# Mutations in an antibody Fv against a cyanobacterial DUF2949 protein

Target, a DUF2949 domain-containing protein from Cyanophyceae: MPSQRQKQLIEFLQTELAVSSEAIAMGLRKAGQTTNLLPMALWQYGLVSTEQLSQIFDWLEEFGPAAP

Starting Fv: VH: QVQLVESGGGVVQPGRSLRLSCAASGFTFSSYIMHWVRQAPGKGLEWVAVISKKGSLQYYADSVKGRFTISRDNSKNTLYLQMNSLRAEDTAVYYCARAETRRRGSPHGFDIWGQGTMVTVSS VL: DIQMTQSPSTLSASVGDRVTITCRASQSVYKGLAWYQQKPGKAPKLLIYKASNLQSGVPLRFSGSGSGTEFTLTISSLQPDDFATYYCQQYHSMLTFGQGTKVEIK

Computed backbone of the complex, before any changes:
């Protein structure tokens, strides 16, 4: 079951970056529940570009681990 | 002026470690994703690793995954590459490179490179 | 892995010649392609990004074209400063470089 952070990342990928549900499903099969592995899997499969990876990095660093 | 300067290269035996540094100047270092790229003598270019602006995310080429660690210290404007369990095939000039990370009006390649530092792994 | 193949590996040309270098990707990289110039003992210099966009400060005799799997770097009239090795690089999936094309004086 995906974490709240992973659900938020998936929403960002879909709504802001227009990554398809099919692409996200492929990435999740490799990344599992590890949020920081999903962008790498998508990038390795060619499902996000290097430019999009930069935007994903920015999102993850702005919305890092839940506030203490 | 915008500059990247690598250091820390040298001759080491297989299985040993080295730490490379890349000093940045003339730009806001913390605003850029940074990369390491290497070039074996007489060969082409090979991407090695990438690190996010705040340093919390790192990705590696399969050839170095598990052995190399990219890191940065934004307070010192310095990028690092810790290279462990070095092999002969790691022999190369190592470049740090700046990637443009903004979507609009900016190049998408590596627009700034350092001069490189030579790493030789031999018995 | 997206493999990048450049042709030719070596090219002999005279000053004033039109030079064309080709880069093929093993699968579509769309427009996620850059070209670099490298001289011996120096770092690469970015020439072209997004397949066809000229980097600031690069002479207008350089141009890039293509999308998908086939890309071309053209030097419209070769100058003495252009004798170098040229690399294509895809940045669609990971980052891979072509093997290089050396442009030599005829």
């Amino acid at each position: 079951m995906p974490s709240q952070r992973q659900k938020q990342l998936i929403e960002f990928l879909q709504t802001e970056l227009a990554v398809s549900s099919e692409a996200i499903a492929m990435g999740l099969r490799k990344a599992g529940q590890t949020t920081n592995l999903l962008p790498m899997a998508l990038w390795q499969y060619g499902l996000v570009s290097t430019e999009q990876l930069s935007q994903i990095f920015d999102w993850l660093e702005e919305f890092g681990p839940a506030a203490p | 002026q915008v500059q990247l300067v690598e250091s820390g290269g040298g001759v080491v035996q297989p299985g040993r470690s080295l730490r490379l540094s890349c000093a940045a100047s003339g730009f806001t270092f913390s605003s850029y994703i940074m990369h390491w790229v290497r070039q074996a003598p007489g060969k082409g270019l090979e991407w090695v690793a990438v690190i996010s602006k705040k340093g919390s995310l790192q990705y590696y080429a399969d050839s170095v995954k598990g052995r190399f660690t990219i890191s940065r210290d934004n307070s010192k404007n310095t990028l690092y590459l810790q290279m462990n369990s070095l092999r002969a095939e790691d022999t190369a000039v190592y470049y740090c490179a700046r990637a443009e990370t903004r979507r609009r009006g900016s190049p998408h390649g590596f627009d700034i490179w350092g001069q490189g530092t030579m790493v030789t792994v031999s018995s | 892995d997206i493999q990048m193949t450049q042709s030719p590996s070596t090219l002999s040309a005279s000053v004033g010649d039109r030079v064309t270098i080709t880069c093929r990707a093993s699968q579509s990289v769309y427009k996620g392609l850059a070209w670099y110039q490298q001289k011996p003992g120096k770092a690469p210099k970015l020439l072209i990004y997004k397949a066809s966009n000229l980097q600031s400060g690069v002479p207008l005799r350089f141009s890039g074209s293509g999308s998908g799997t086939e890309f071309t770097l053209t030097i419209s009239s070769l100058q003495p400063d252009d004798f170098a090795t040229y690399y294509c690089q895809q940045y669609h999936s990971m980052l891979t470089f072509g093997q290089g094309t050396k442009v030599e004086i005829k």

Residues are numbered sequentially along each chain. Antibody residues carry the prefix VH or VL, and unprefixed residues belong to the target.

The site was a mostly helical surface between N36 and E62. In the starting design, CDR-H2 covered F57 and reached the acidic D58 and E61, while CDR-L3 met W43, Q44 and T50. All structures and binding effects described here are computed predictions, not measurements. Each variant was built on the current lead, initially the starting design, and compared with it.

## VL L95I

VL L95 in CDR-L3 rested against W43. Its mutation to isoleucine was predicted to be harmless but brought no gain, and the lead was unchanged. Isoleucine also contacted W43, suggesting that either aliphatic shape fitted.

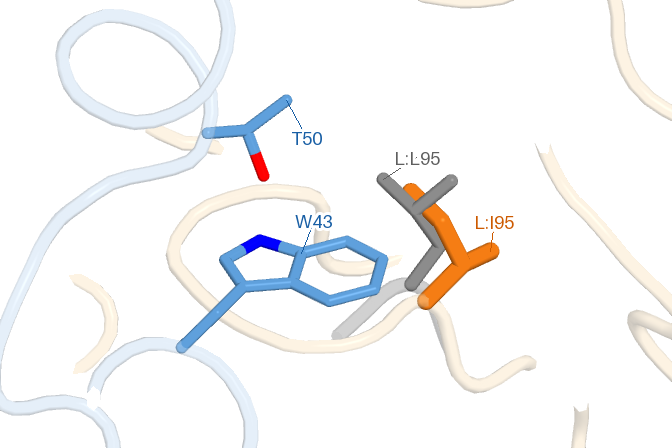
VL L95I, with the old side chain in gray, the new one in orange and target W43 and T50 in blue. Dashes in these pictures mark polar contacts in a single prediction; the text counts only contacts that most of the models share.

## VH S52K

VH S52 in CDR-H2 lay against F57 and hydrogen-bonded to E61. Lysine here was predicted to be severely damaging, and the complex could not be modelled reliably. Although its charge complements glutamate, lysine was probably too long for the space that serine occupied.

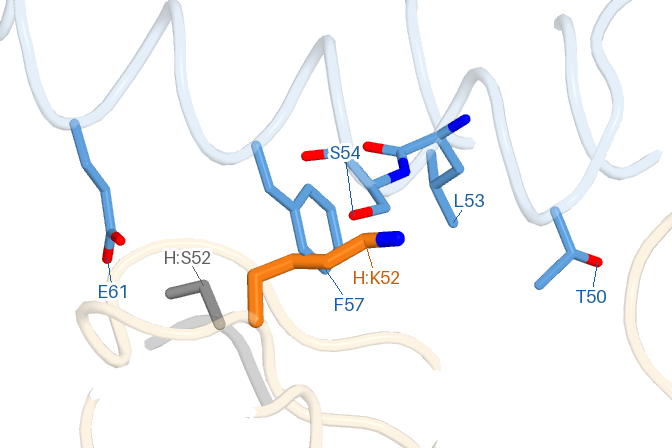
VH S52K, laid onto the earlier design's pose, with target S54, F57 and E61.

## VL H92F

VL H92 in CDR-L3 only grazed W43, G46 and V48 through T50. The phenylalanine variant underperformed in silico. The new residue packed against S49 and hydrogen-bonded to T50 through its backbone, while VH S56 lost its packing on E61. These mixed changes did not clearly explain the decline.

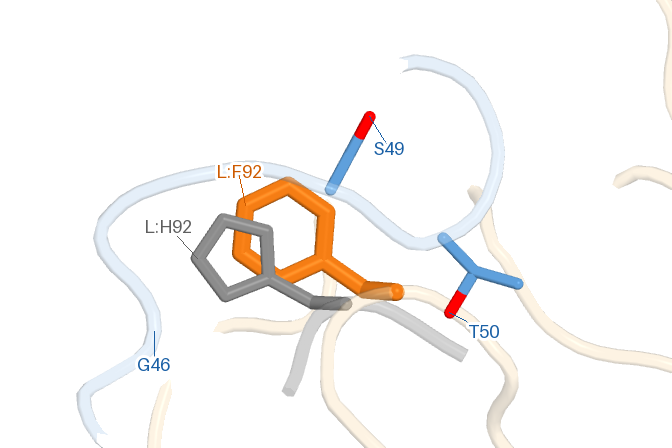
VL H92F beside target G46, S49 and T50.

## VH G55A/L57F

In CDR-H2, the VH G55 backbone hydrogen-bonded to E61, and VH L57 contacted N36, F57 and L60. Together, the mutations were expected to reduce affinity. Alanine kept the backbone bond, while phenylalanine exchanged N36 for E61. Added bulk at either position may have fitted poorly around the glutamate.

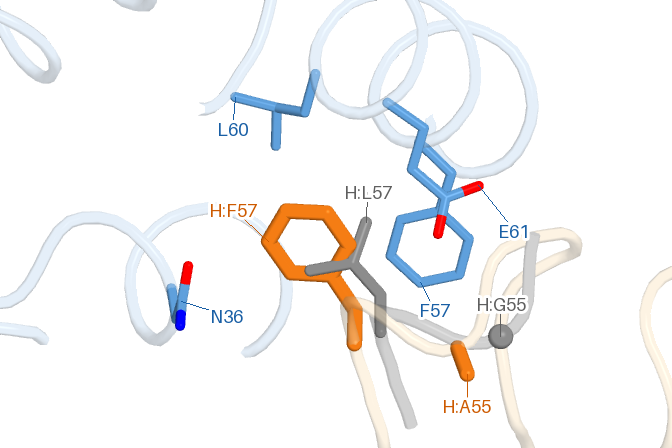
VH G55A/L57F with target N36, F57, L60 and E61.

## VH S52I/T101N

This variant replaced VH S52, a partner of F57 and E61, and VH T101 in CDR-H3, which brushed S54. It underperformed badly in silico and yielded no dependable binding pose. Isoleucine lacks the hydroxyl that serine offered E61, a plausible cause, although neither mutation was tested alone.

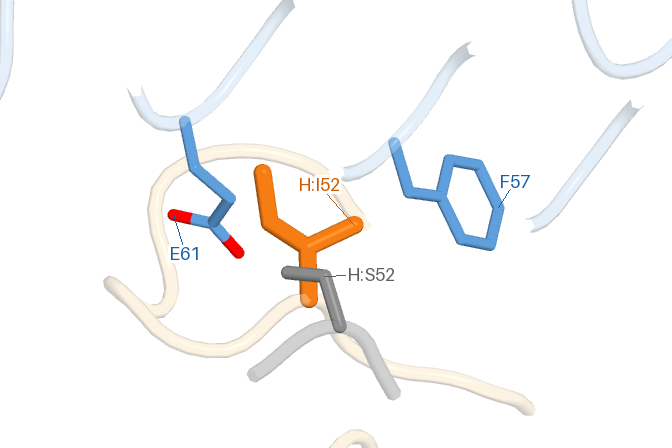
VH S52I near target F57 and E61.

## VH G55I/Y59H

VH G55 bonded to E61. VH Y59, also in CDR-H2, hydrogen-bonded to the backbone of N36 and M40 and nestled among P39, M40, W43, L53 and F57. The double mutation was predicted to be very harmful, and the Fv could not be placed with confidence. Histidine may have been too short to replace tyrosine, or isoleucine may have strained the loop at the former glycine.

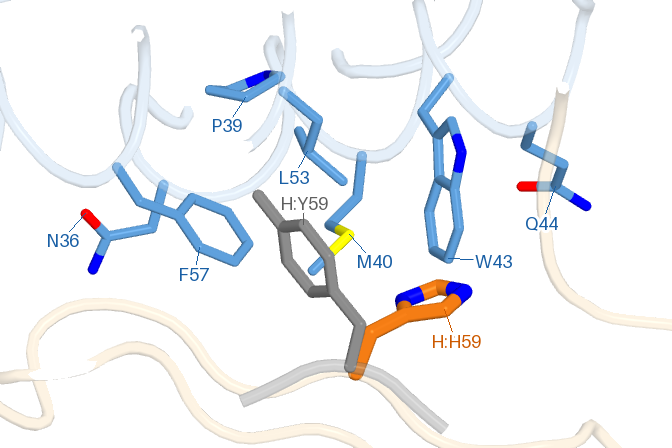
VH Y59H among target N36, P39, M40, W43, L53 and F57.

## VH V50P/R103P

VH V50 in CDR-H2 touched F57, whereas VH R103 in CDR-H3 had no consistent partner. Proline at both positions was expected to reduce affinity. Neither proline engaged the target steadily, and VH Y59 lost P39. Poorer hydrophobic packing or proline's backbone constraints could have been responsible.

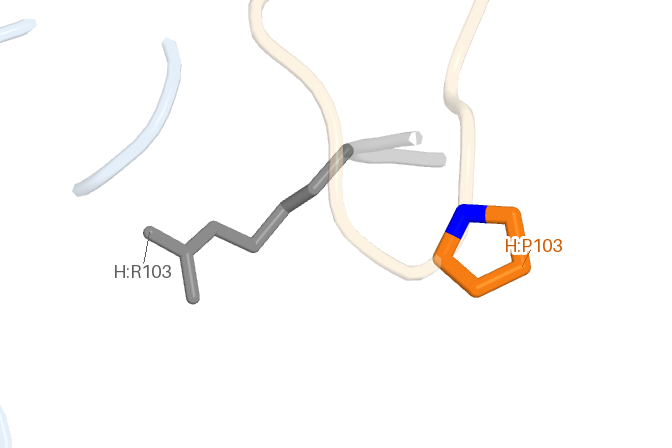
VH R103P, with the old binder laid onto the new pose and no target residue close enough to draw.

## VH P107D

VH P107 in CDR-H3 made no lasting contact with the target. The aspartate variant outperformed the starting design in silico and became the current lead. VH D107 packed against E51, and VH R104 gained a hydrogen bond to Q55. Because aspartate and glutamate repel, charge was an unlikely explanation. Removing proline may instead have let the loop reach the target.

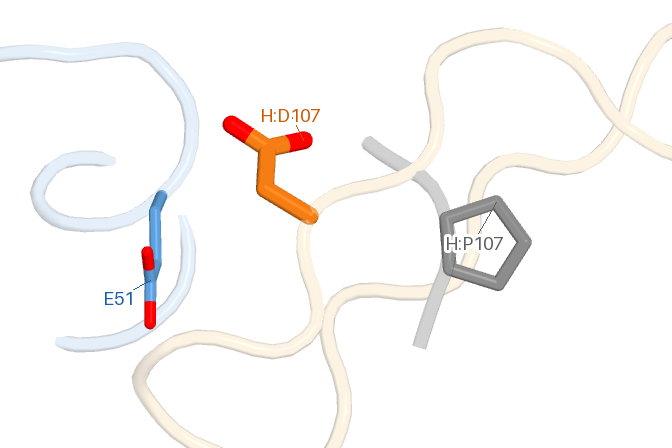
VH P107D beside target E51, with the old binder laid onto the new pose.

## VH I33T/VL H92Q

VH I33 in CDR-H1 contacted S54 and F57. In the current lead, VL H92 lay against S49 and hydrogen-bonded to the backbone of G46 and T50. The pair of mutations was predicted to be advantageous and was carried forward.

Threonine only skimmed S54 and F57, and glutamine retained the G46 and S49 contacts. VH V50 gained packing on F57 and VL L95 on T50, although the bond from VH R104 to Q55 disappeared. The mutations may have let neighbouring residues settle closer, but their separate contributions were unresolved.

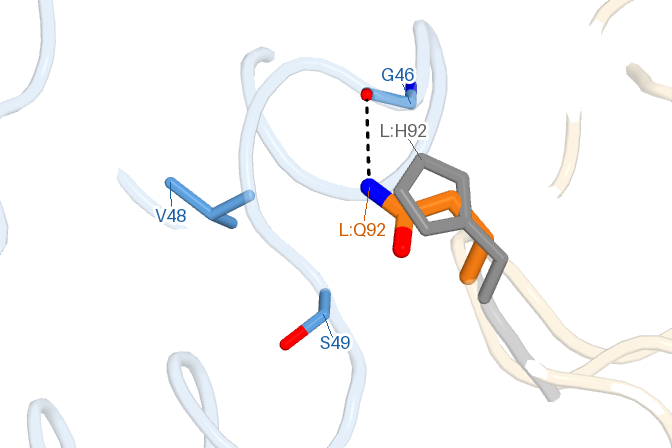
VL H92Q with target G46, V48 and S49.

## VL M94F

VL M94 in CDR-L3 packed against W43 and Q44 and shared a backbone hydrogen bond with W43. Phenylalanine was expected to reduce affinity sharply. The ring additionally reached M40, but the backbone bond was lost, as were those from the VL S93 backbone to W43 and T50. VH V50 also lost contact with W43. The rigid ring probably displaced a loop that flexible methionine had allowed to sit close.

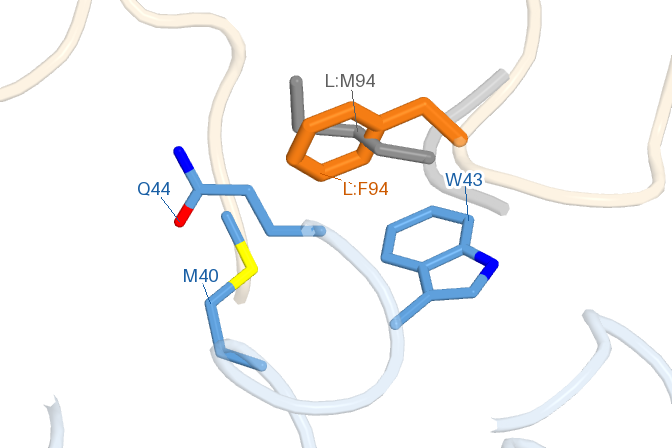
VL M94F against target M40, W43 and Q44.

## VH D107Y/VL Y91L

VH D107 sat beside the like-charged E51, and VL Y91 in CDR-L3 bonded to T50 through its backbone. Mutating both was predicted to be helpful, and this variant became the current lead.

VH Y107 spread across T50, E51 and S54, while VL L91 preserved the bonds to T50. VL M94 gained M40 but lost its backbone bond to W43, and VH T101 lost its packing on S54. Broader packing without charge repulsion may have helped, though the smaller side chain at VL 91 could also have been responsible.

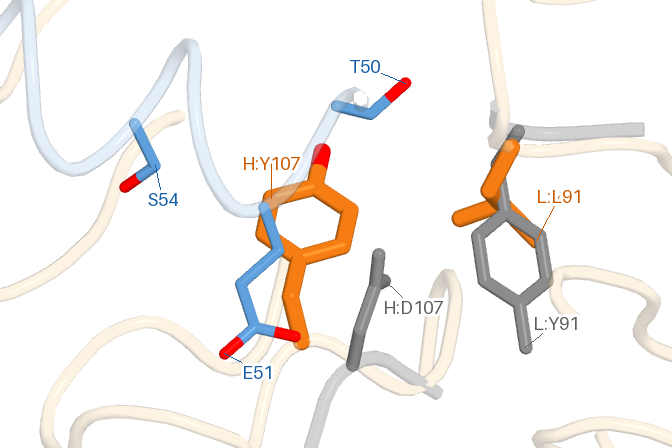
VH D107Y/VL Y91L with target T50, E51 and S54.

## VH S106E/Y107D

In CDR-H3, VH S106 made only glancing contact with E51, while VH Y107 covered T50, E51 and S54. The acidic pair was predicted to be tolerated, without benefit, and was not retained. Glutamate stayed peripheral, whereas aspartate packed on E51 and hydrogen-bonded to S49 and the E51 backbone. These bonds may have offset the lost ring, so tyrosine did not appear essential.

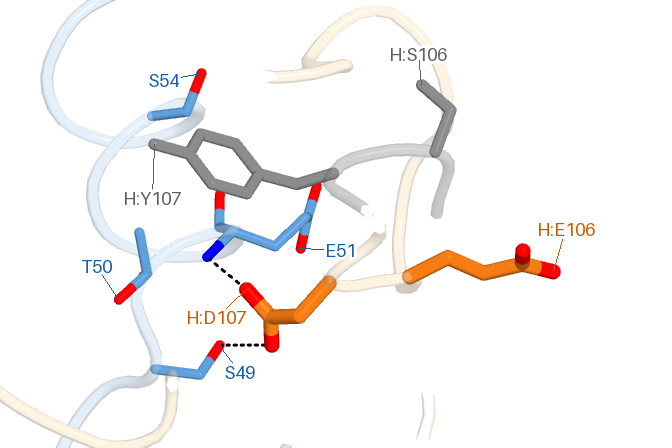
VH S106E/Y107D with target S49, T50, E51 and S54.

## VH E100N

VH E100 in CDR-H3 had no stable partner on the target. The asparagine variant matched the current lead in silico and was not adopted. Asparagine likewise made no steady contact, and the loss of a backbone bond from VH G105 to E51 appeared to cost little.

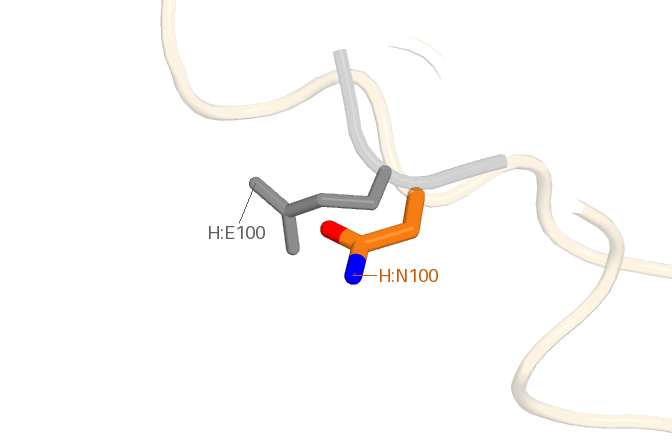
VH E100N, with no target residue near enough to be shown.

## VH K54Y/VL S93N

VH K54 in CDR-H2 packed against and hydrogen-bonded to E61. VL S93 in CDR-L3 bonded through its backbone to W43 and T50, and through its side chain to the backbone of W43 and Q44. The combination was predicted to be harmful.

Tyrosine stayed on E61 but lacked lysine's bond to that residue's backbone. Asparagine kept the side-chain bonds and touched W43 and G46, but lost the bonds made by the serine backbone. VH K53 also lost its packing on D58. Disrupted hydrogen bonding in either loop could have explained the result.

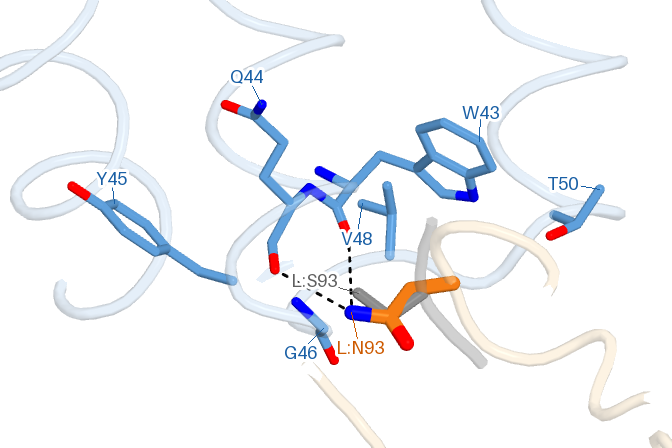
VL S93N near target W43, Q44, G46 and T50.

## VH Y107W/VL S93Y

VH Y107 lay over T50, E51 and S54, and VL S93 hydrogen-bonded to W43, Q44 and T50. With both enlarged, the variant underperformed in silico. Tryptophan left E51 and extended to W43, L53 and F57. VL Y93 packed along G46, V48 and S49 but no longer bonded to W43 or Q44. The extra packing apparently failed to compensate for the lost polar contacts.

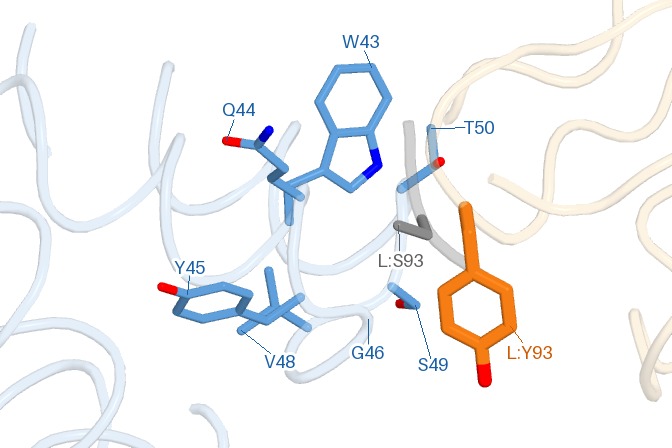
VL S93Y with target W43, Q44, G46, V48, S49 and T50.

## VH S52I/VL M94Q

VH S52 touched F57 and bonded to E61, while VL M94 contacted M40, W43 and Q44. These mutations were predicted to be highly damaging. Isoleucine packed on F57 and E61 without a hydrogen bond, and the backbones of VH G55 and VH S56 released E61. Glutamine regained the backbone bond to W43 but lost M40 and Q44. Either mutation could have contributed, though the result fitted a need for a small polar residue at VH 52.

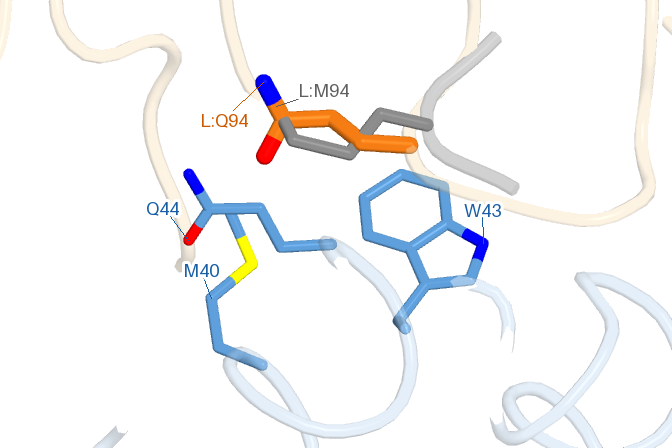
VL M94Q beside target M40, W43 and Q44.

## VL L95I, revisited

In the current lead, VL L95 rested on T50. Isoleucine was again predicted to be tolerated, and the lead stayed the same. It touched both W43 and T50, VL L91 gained packing on T50, and VL M94 recovered its backbone bond to W43. Despite these added contacts, the two isomers appeared interchangeable.

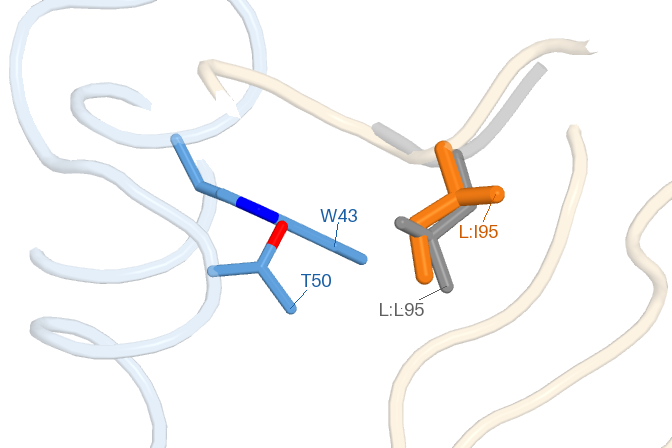
VL L95I with target W43 and T50.

## VH V50A/G105S

VH V50 contacted F57, and the backbone of VH G105 in CDR-H3 bonded to E61. This variant was expected to reduce affinity greatly. Alanine no longer reached F57, serine scarcely met E51, and VH Y59 lost P39, as in the variant containing VH V50P. Because losing the E51 bond had been tolerated with VH E100N, the missing valine was the likelier cause, although this was not isolated.

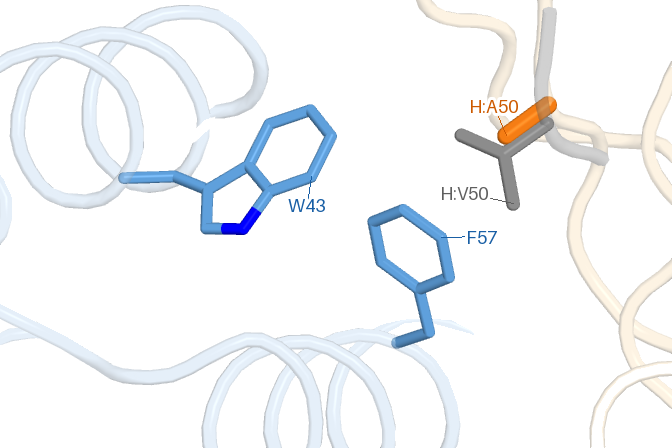
VH V50A near target W43 and F57.

## Final design: VH I33T/P107Y and VL Y91L/H92Q

The best design was the lead established by VH D107Y/VL Y91L, which far outperformed the starting Fv in silico and had a confidently modelled interface.

Final Fv: VH: QVQLVESGGGVVQPGRSLRLSCAASGFTFSSYTMHWVRQAPGKGLEWVAVISKKGSLQYYADSVKGRFTISRDNSKNTLYLQMNSLRAEDTAVYYCARAETRRRGSYHGFDIWGQGTMVTVSS VL: DIQMTQSPSTLSASVGDRVTITCRASQSVYKGLAWYQQKPGKAPKLLIYKASNLQSGVPLRFSGSGSGTEFTLTISSLQPDDFATYYCQQLQSMLTFGQGTKVEIK

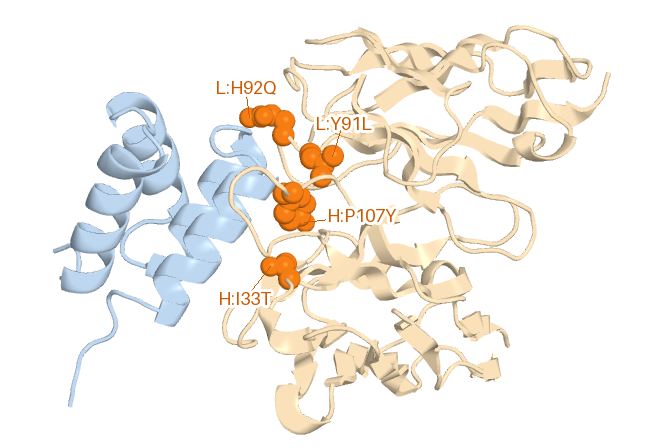
The final complex, with the target in pale blue, the Fv in pale orange and side chains that differ from the start as orange spheres.

## What the predictions favored at this site

CDR-H2 carried much of the modelled interface. The predictions favored a small hydrogen-bonding serine at VH 52 and an intact VH K54–G55–S56 turn around E61, with VH K53 forming a salt bridge to D58. The hydrophobic patch around M40, W43 and F57 was best served by aliphatic VH V50 and VH L57, aromatic VH Y59 and framework VH W47.

In CDR-L3, the predictions favored side chains that preserved hydrogen bonding along W43 to T50: small serine at VL 93, flexible nonpolar methionine at VL 94, and leucine or isoleucine at VL 95. VL L91, VL Q92 and VH T33 were favored only as members of pairs. In CDR-H3, aspartate or tyrosine at VH 107 reached E51, which proline had not.

The changes to avoid were bulk at VH 52 and phenylalanine at VL 92 or VL 94. Paired mutations also argued against replacing VH V50, VH G55 or VH Y59 and against enlarging VL S93. Larger side chains were generally disfavored when their added packing came at the expense of existing hydrogen bonds.